# Side-chain changes in a minibinder against a Bradyrhizobium Hpt protein

The target is an Hpt domain-containing protein from Bradyrhizobium. The site is a helical surface where nonpolar side chains lie among acidic and small polar ones.

Target sequence, possibly one domain of the protein: MFEATFATAPNALETDPTREPEPLREPEQLREPGAFDVLVREIGEDGAGEVRAVFWSETCARLELFGALALGEHRARIGREAHSLKSAARTFGYLRLASLAQQLERTVNALGEPEYCDLLARMDAAFTAARAQDPQR

Starting minibinder, 71 residues: SITDNQVADFIEHIKGKIEGLVAVGDPADAGDIENYLYILYDLLKLAEKSSDARVKKAAAEGAAVYDKETS

This is the structural model for those sequences.
């Protein structure tokens, strides 16, 4: 059983955010080093590189979109975009970004503006740091 | 950028990997299936930019597999 057993289920922990250690929890690993290698094995270096470049471009656009959307009017769309970003980031091994996107997805319906802005800044920093460590820095 | 034929090739390949692992039914493959589904999802998003008939066919078939395995 992964981490869920010593804490109430992750869902329950999220439903009590004022006592959750998420703001200062042990940081999720920035990158999974082997994730890109799986993609290279399946569609070659050139294909994997092209798909990753699309991921980079779309992630930049998605982060800009989050910054442009008024939270109070767009919670459902922000949640859907956060879900998509979580999935994409996991594929490319951007684990911290994926964790932050999951947090945004889980909290978007109750999230306040200051917390939203902080989360976006952390997502941008995690994306930038992970991209810098990819082989094509 | 990659060509329409490459996009279709990648969708067909990843779809086949998912179908193969699902057919085996080994619980140990659940993580690999999840990863391939995320790759397929990204390829389907890439395919949305194409008007090529082969890409559209591959994307439709890939989307059907994705929907089946994530429902």
């Amino acid at each position: 059983m992964f981490e869920a057993t010593f804490a109430t289920a992750p869902n329950a922990l999220e439903t009590d955010p004022t006592r959750e250690p998420e703001p200062l929890r042990e940081p999720e690993q920035l990158r999974e080093p082997g994730a890109f290698d799986v993609l290279v094995r399946e569609i070659g270096e050139d294909g994997a590189g092209e798909v990753r470049a699309v991921f980079w471009s779309e992630t930049c656009a998605r982060l800009e979109l989050f910054g442009a959307l008024a939270l109070g009017e767009h919670r459902a769309r922000i949640g859907r975009e956060a879900h998509s970003l979580k999935s994409a980031a996991r594929t490319f091994g951007y684990l911290r970004l994926a964790s932050l996107a999951q947090q945004l997805e889980r909290t978007v319906n109750a999230l306040g503006e200051p917390e939203y802005c902080d989360l976006l800044a952390r997502m941008d920093a995690a994306f930038t740091a992970a991209r810098a460590q990819d082989p094509q820095r | 950028s990659i060509t329409d034929n490459q996009v279709a090739d990648f969708i067909e390949h990843i779809k086949g990997k998912i179908e193969g692992l699902v057919a085996v039914g080994d619980p140990a493959d659940a993580g690999d299936i999840e990863n391939y589904l995320y790759i397929l999802y990204d390829l389907l998003k890439l395919a949305e930019k194409s008007s090529d008939a082969r890409v559209k066919k591959a994307a439709a078939e890939g989307a059907a597999v994705y929907d089946k395995e994530t429902s």

All structures and outcomes here are computed predictions, untested by experiment. Each mutant is made from and compared with the template, the best design so far, which at first is the starting minibinder.

## 1. L46F

When L46F is introduced, the predicted complex is much weaker. Binder Leu46, in helix 2, rests against target Val54, whereas the Phe46 mutant cannot be placed reliably on the target. The aromatic ring may be too bulky for this spot. The template keeps leucine.

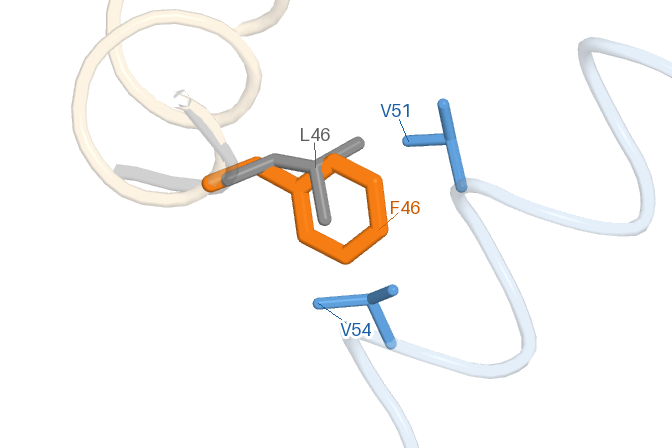
L46F overlaid on the template's pose near target Val51 and Val54, with the old side chain gray, the new one orange and target residues blue. Each close-up shows one of several predicted models, with close polar atoms joined by dashes; the discussion ignores those that don't recur across predictions.

## 2. L46M

Under L46M, the modelled interface becomes weaker, and the change is dropped. Methionine is nonpolar like the leucine that meets target Val54, yet no dependable binding geometry emerges. Its flexible, unbranched chain may fit less well, which suggests that hydrophobicity alone is not enough here.

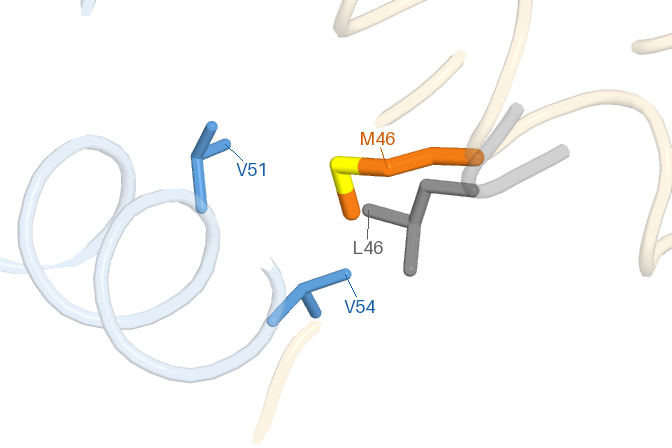
L46M beside target Val51 and Val54.

## 3. L43V

Note: L43V is expected to leave the strength of the complex about unchanged. Binder Leu43, in helix 2, lies against target Val51, which the shorter valine only grazes. Elsewhere, binder Asp42 gains contact with target Phe92, while binder Glu48 approaches the like-charged target Glu58. These gains and losses may offset each other, and Leu43 stays.

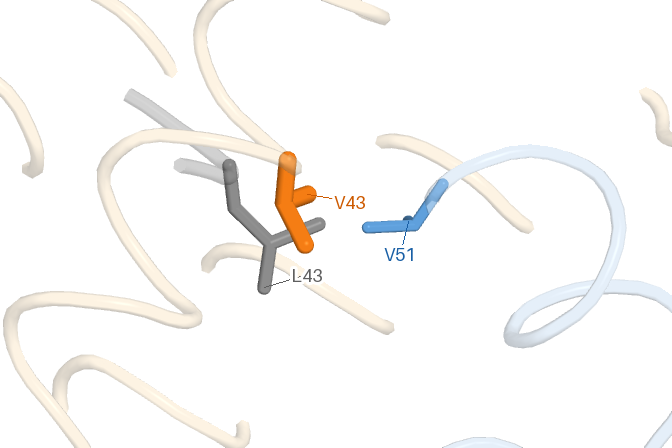
L43V beside target Val51.

## 4. Y38E

When Y38E is introduced, the computed complex is far weaker. Binder Tyr38, in helix 2, leans on target Ser87, but with glutamate the binder's placement becomes uncertain. Trading a neutral side chain for a negative one is plausibly costly at an already acidic site. The template is unchanged.

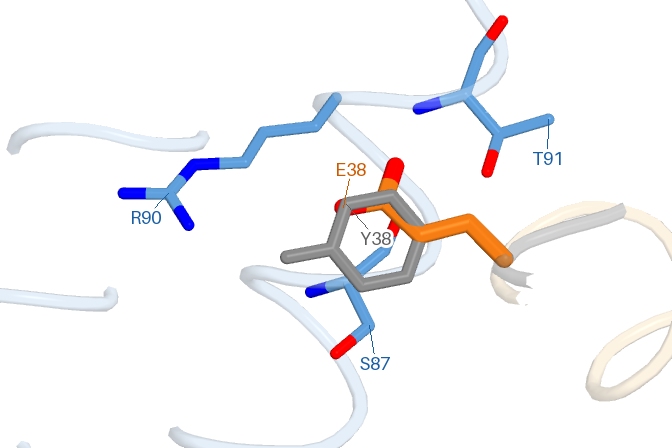
Y38E overlaid on the template's pose near target Ser87, Arg90 and Thr91.

## 5. H13Y+Y41A

Under H13Y+Y41A, the interface is predicted to weaken. Binder His13, in helix 1, hydrogen-bonds to both the backbone and side chain of target Glu42, while binder Tyr41, in helix 2, has no steady partner. The mutant has no trustworthy bound arrangement. Losing the histidine's bonds is a possible cause, but the two changes cannot be separated, and neither is kept.

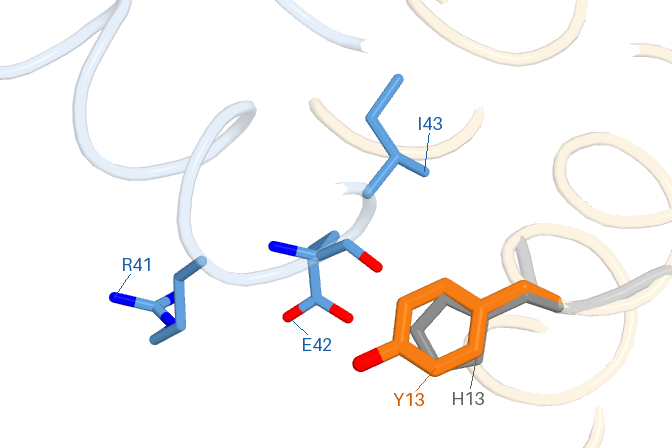
H13Y overlaid on the template's pose near target Arg41, Glu42 and Ile43.

## 6. L46E

Note: L46E is expected to weaken the complex greatly. A carboxylate replaces the leucine that covers target Val54, and the binder no longer has a well-defined position. Burying a charge against a nonpolar surface means shedding water with little in return, which probably explains the loss. The change is discarded.

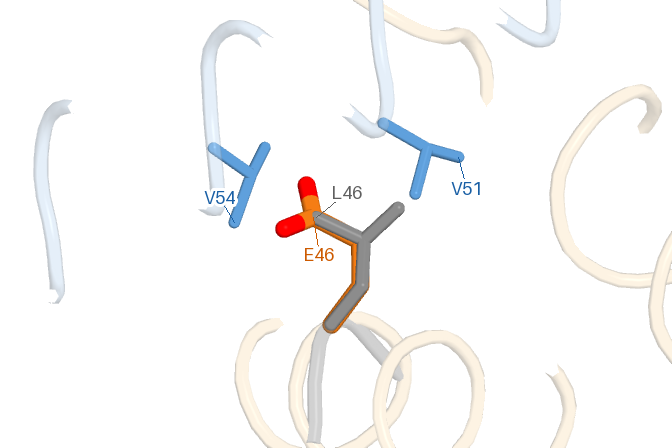
L46E overlaid on the template's pose near target Val51 and Val54.

## 7. I39L+K45R

When I39L+K45R is introduced, predicted binding is about the same. In helix 2, binder residue 39 keeps its contact with target Leu39 and trades target Thr91 for Ile43. Binder Lys45 only brushes target Glu58, whereas Arg45 lies against it and forms a salt bridge. Binder Asp42 also gains contact with target Phe92. The added contacts bring no clear net benefit, and the template stands.

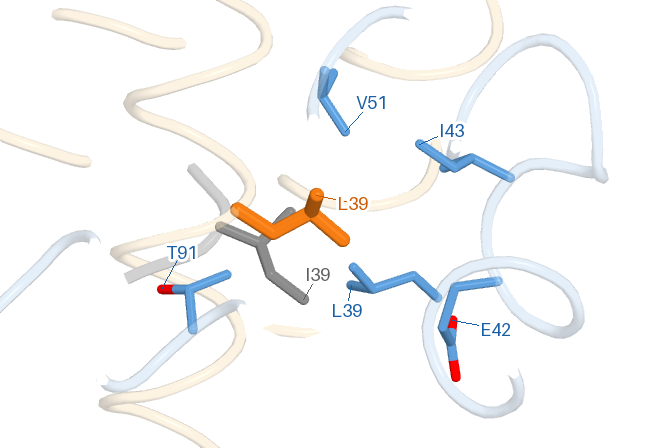
I39L among target Leu39, Glu42, Ile43, Val51 and Thr91.

## 8. I2L+F10H

Under I2L+F10H, the modelled interface becomes much stronger. In the binder's N-terminal loop, Ile2 touches target Glu50, while Leu2 also reaches Asp46 and Gly47. In helix 1, binder Phe10 sits against target Ile43 and Gly47. His10 gives up Gly47 but stays against Ile43 and hydrogen-bonds to its backbone, which a phenyl ring cannot do.

The broader loop contact, the new bond or both could account for the gain. This mutant becomes the template.

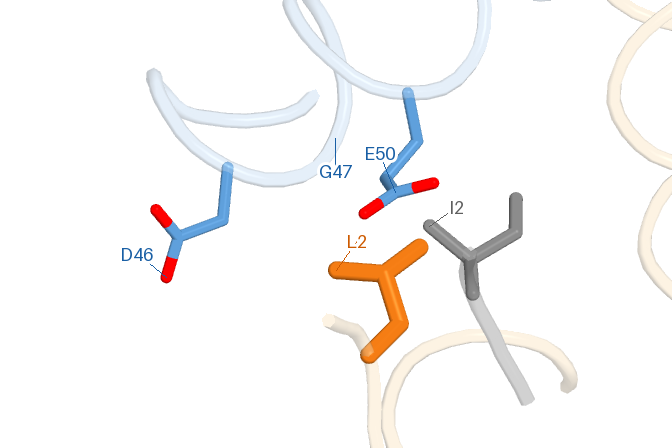
I2L beside target Asp46, Gly47 and Glu50.

## 9. Y38R

Note: Y38R is expected to weaken the complex sharply. In the current template, binder Tyr38 contacts target Ala88, Thr91 and Phe92. Arginine loses Phe92 and forms a salt bridge with target Glu58, and the binder shifts. A long, charged side chain seems to suit this patch poorly, even when it finds an opposite charge. The change is not kept.

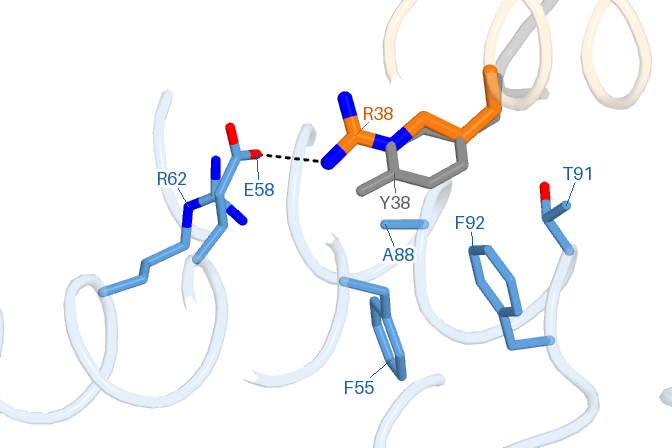
Y38R among target Phe55, Glu58, Arg62, Ala88, Thr91 and Phe92.

## 10. L46I

When L46I is introduced, the predicted complex is tighter. Binder Leu46 contacts target Glu50 and Val54, and Ile46 keeps both while adding Val51. Moving the branch closer to the backbone apparently improves the fit to these valines. Together with the Phe, Met and Glu mutants, this points to a preference for a compact, branched, nonpolar side chain. Ile46 joins the template.

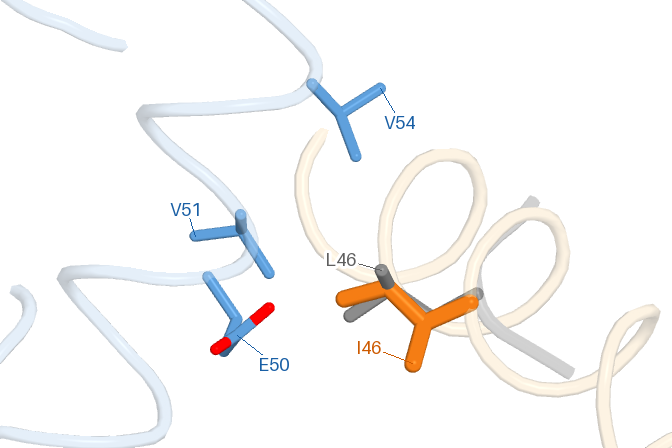
L46I beside target Glu50, Val51 and Val54.

## 11. Y38V

Under Y38V, the computed interface becomes far stronger. In this template, binder Tyr38 hydrogen-bonds to target Glu58 and contacts Ala88, Thr91 and Phe92. Valine gives up Glu58 and Phe92 and nestles against target Ser87, Ala88 and Thr91. Binder Asp42 also ceases to lie close to the like-charged target Glu58.

A smaller neutral side chain may let helix 2 seat more comfortably, outweighing the lost hydrogen bond. Val38 is carried forward.

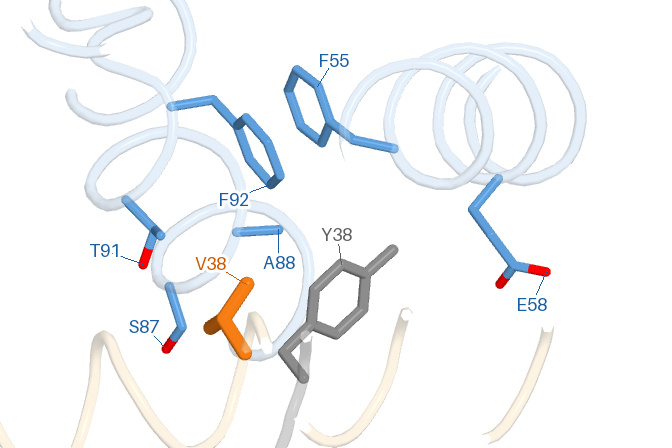
Y38V among target Phe55, Glu58, Ser87, Ala88, Thr91 and Phe92.

## 12. V38M+L43V

Note: V38M+L43V is expected to weaken the complex severely. Binder Met38 meets target Ser87, Ala88 and Thr91 as valine does, but binder Val43 scarcely reaches target Val51, and the binder moves on the site. L43V alone makes little difference in mutant 3, which casts suspicion on methionine. That comparison uses another template, however, so either change or their combination could be responsible. Both are dropped.

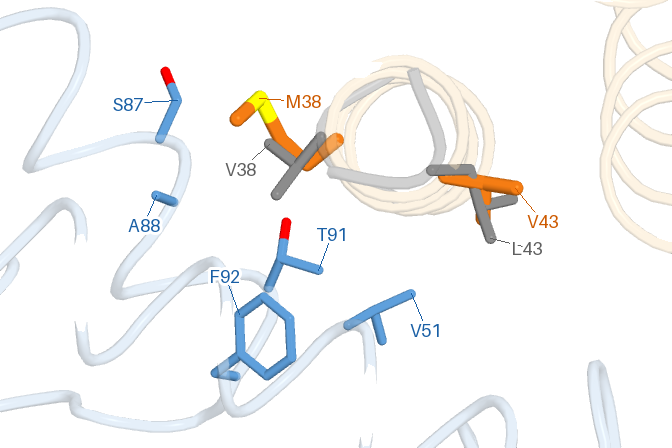
V38M+L43V near target Val51, Ser87, Ala88, Thr91 and Phe92.

## 13. V38A

When V38A is introduced, the modelled complex is weaker. Binder Ala38 retains target Thr91 but loses Ser87 and Ala88, and the binding geometry shifts. A methyl group is probably too small to fill the space that valine occupies, so the benefit of shrinking this side chain has a limit. Val38 stays.

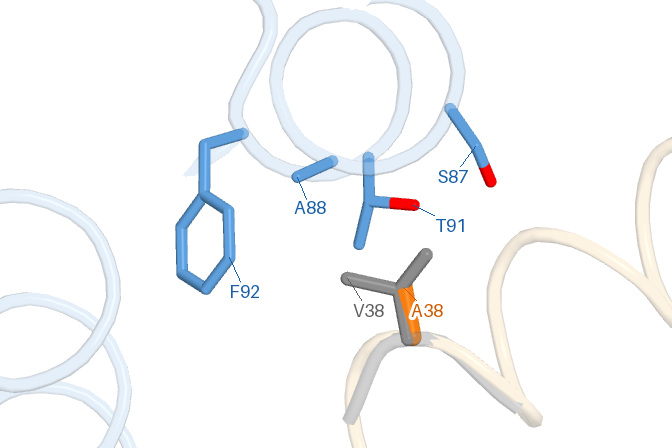
V38A beside target Ser87, Ala88, Thr91 and Phe92.

## 14. A30W

Under A30W, the predicted interface becomes neither clearly stronger nor weaker. Binder position 30, in helix 2, makes no lasting target contact as either alanine or tryptophan, so the large ring seems to have nothing to grip. Binder Glu34 loses its hydrogen bond and packing with target Ser87, at no evident cost. The template keeps alanine.

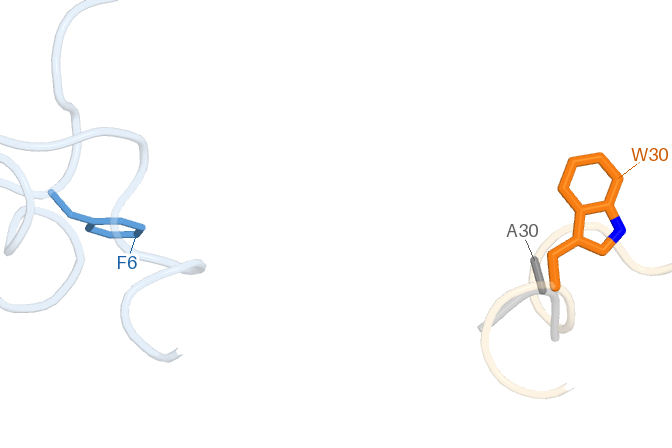
A30W shown with target Phe6.

## 15. N35R

Note: N35R is expected to leave binding essentially unchanged. Binder Asn35, in helix 2, touches target Thr91 and hydrogen-bonds to it, while arginine keeps the contact without the bond. That bond may contribute little, as is common where water can take a partner's place. Asn35 is retained.

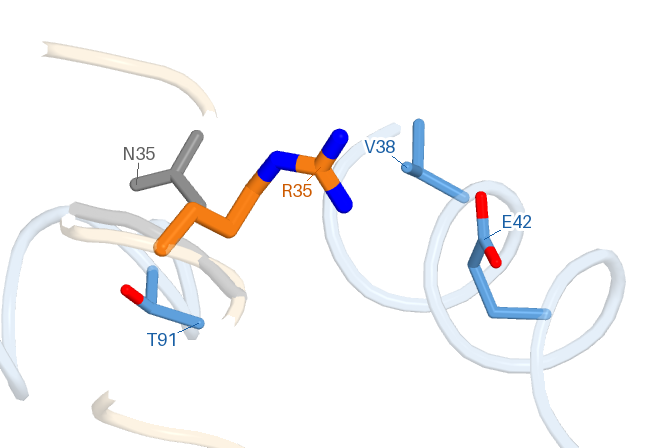
N35R near target Val38, Glu42 and Thr91.

## 16. T70Y+S71I

When T70Y+S71I is introduced, the computed complex is about as tight as before. Binder Thr70, in helix 3, and the terminal Ser71 have no consistent target partners. Tyr70 hydrogen-bonds to target Ser84, and Ile71 skims target His83. Chain ends are often mobile, which may limit the value of these peripheral contacts. Neither change is adopted.

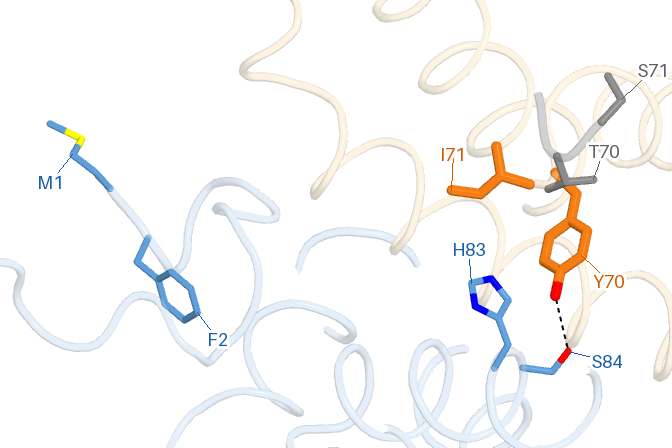
T70Y+S71I shown with target Met1, Phe2, His83 and Ser84.

## 17. Y41F

Under Y41F, the modelled interface stays about as strong. In this template, binder Tyr41 lies against target Glu58 and hydrogen-bonds to it. Phenylalanine preserves the ring contact but lacks the hydroxyl, which suggests that the bond is dispensable. The template keeps tyrosine.

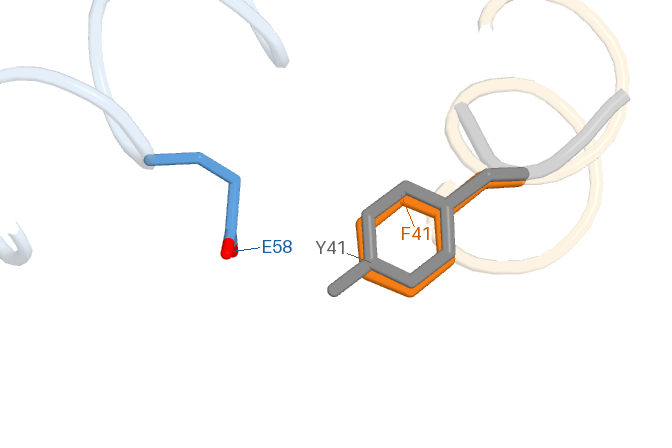
Y41F beside target Glu58.

## 18. V38Q

Note: V38Q is expected to make little difference to the strength of the complex. Binder Gln38 holds target Ala88 and Thr91 but not Ser87. Binder Glu34 also loses its bond and packing with target Ser87, and binder Asp42 again approaches target Glu58.

Position 38 therefore appears to tolerate a neutral polar side chain. Since the two acids draw together without a clear penalty, their separation is unlikely to explain the gain in mutant 11 by itself. Val38 remains.

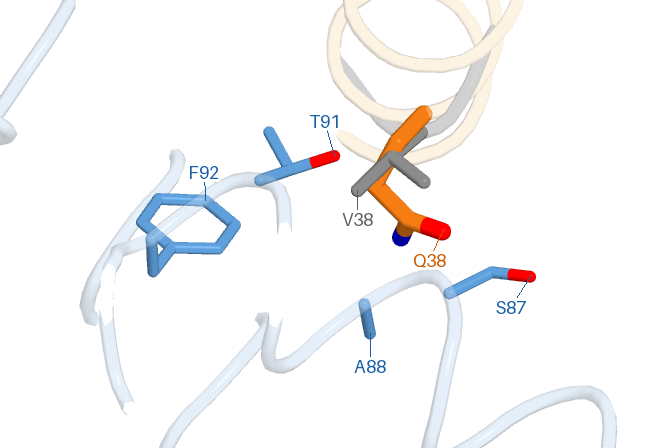
V38Q beside target Ser87, Ala88, Thr91 and Phe92.

## 19. T70R

When T70R is introduced, predicted binding is little different. Neither threonine nor arginine at this position in the binder's helix 3 engages the target steadily. A positive charge without a partner seems to offer little, even though the site is acidic. The template is unchanged.

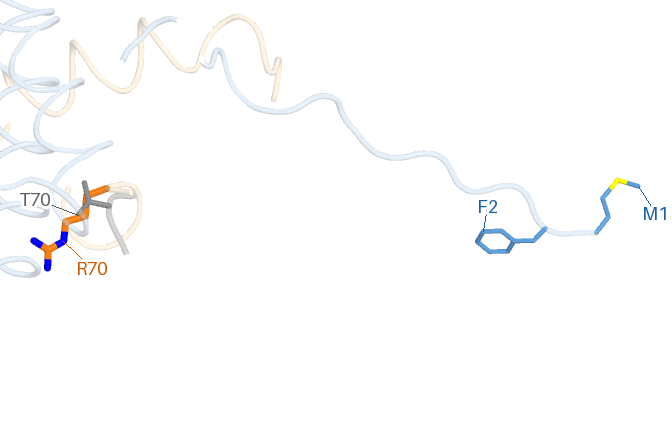
T70R shown with target Met1 and Phe2.

## The resulting design

The best design overall is mutant 11, which carries I2L+F10H+Y38V+L46I. It is predicted to bind far better than the starting minibinder, and its interface is modelled with confidence.

Final sequence: SLTDNQVADHIEHIKGKIEGLVAVGDPADAGDIENYLVILYDLLKIAEKSSDARVKKAAAEGAAVYDKETS

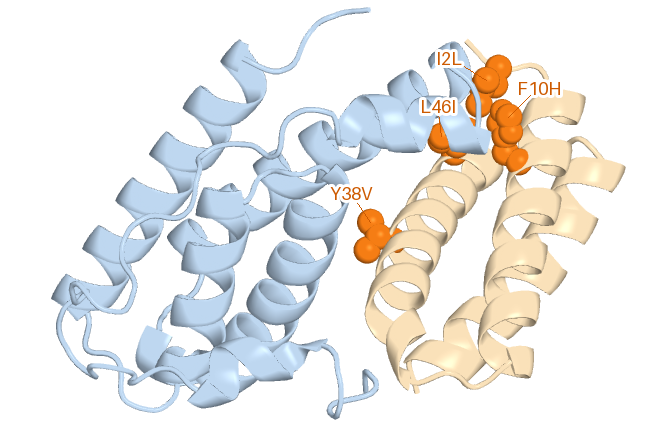
The whole final complex, with the target pale blue, the binder pale orange and the side chains changed by I2L+F10H+Y38V+L46I as orange spheres.

## What this target wants from a binder

The predictions favor well-fitted, uncharged side chains on helix 2, most clearly at binder positions 38 and 46. Position 46 faces target Glu50, Val51 and Val54 and does best with isoleucine, followed by leucine. Position 38 faces target Ser87, Ala88 and Thr91 and favors valine, with glutamine about as good, tyrosine much poorer and alanine apparently too small. Between them, binder Leu43 covers target Val51, although valine is tolerated there in the starting design.

Toward the binder's N-terminus, the predictions favor Leu2 and His10, tested only as a pair. Leu2 spreads over target Asp46, Gly47 and Glu50, and His10 bonds to the backbone of target Ile43, a residue that binder Ile14 also contacts. Binder His13 and Tyr36 hydrogen-bond to target Glu42 and are reasonable to preserve, though neither is tested alone.

The predictions disfavor Phe, Met and Glu at binder position 46, either charge at position 38, and the pairs V38M+L43V and H13Y+Y41A. The changes tried at binder positions 30, 70 and 71 bring no clear benefit, and the hydrogen bonds from binder Asn35 and Tyr41 each appear dispensable. Neither mutant that adds a salt bridge to target Glu58 improves predicted binding, so despite the site's acidity, the predictions favor a close fit to its small and nonpolar residues over added charge pairs.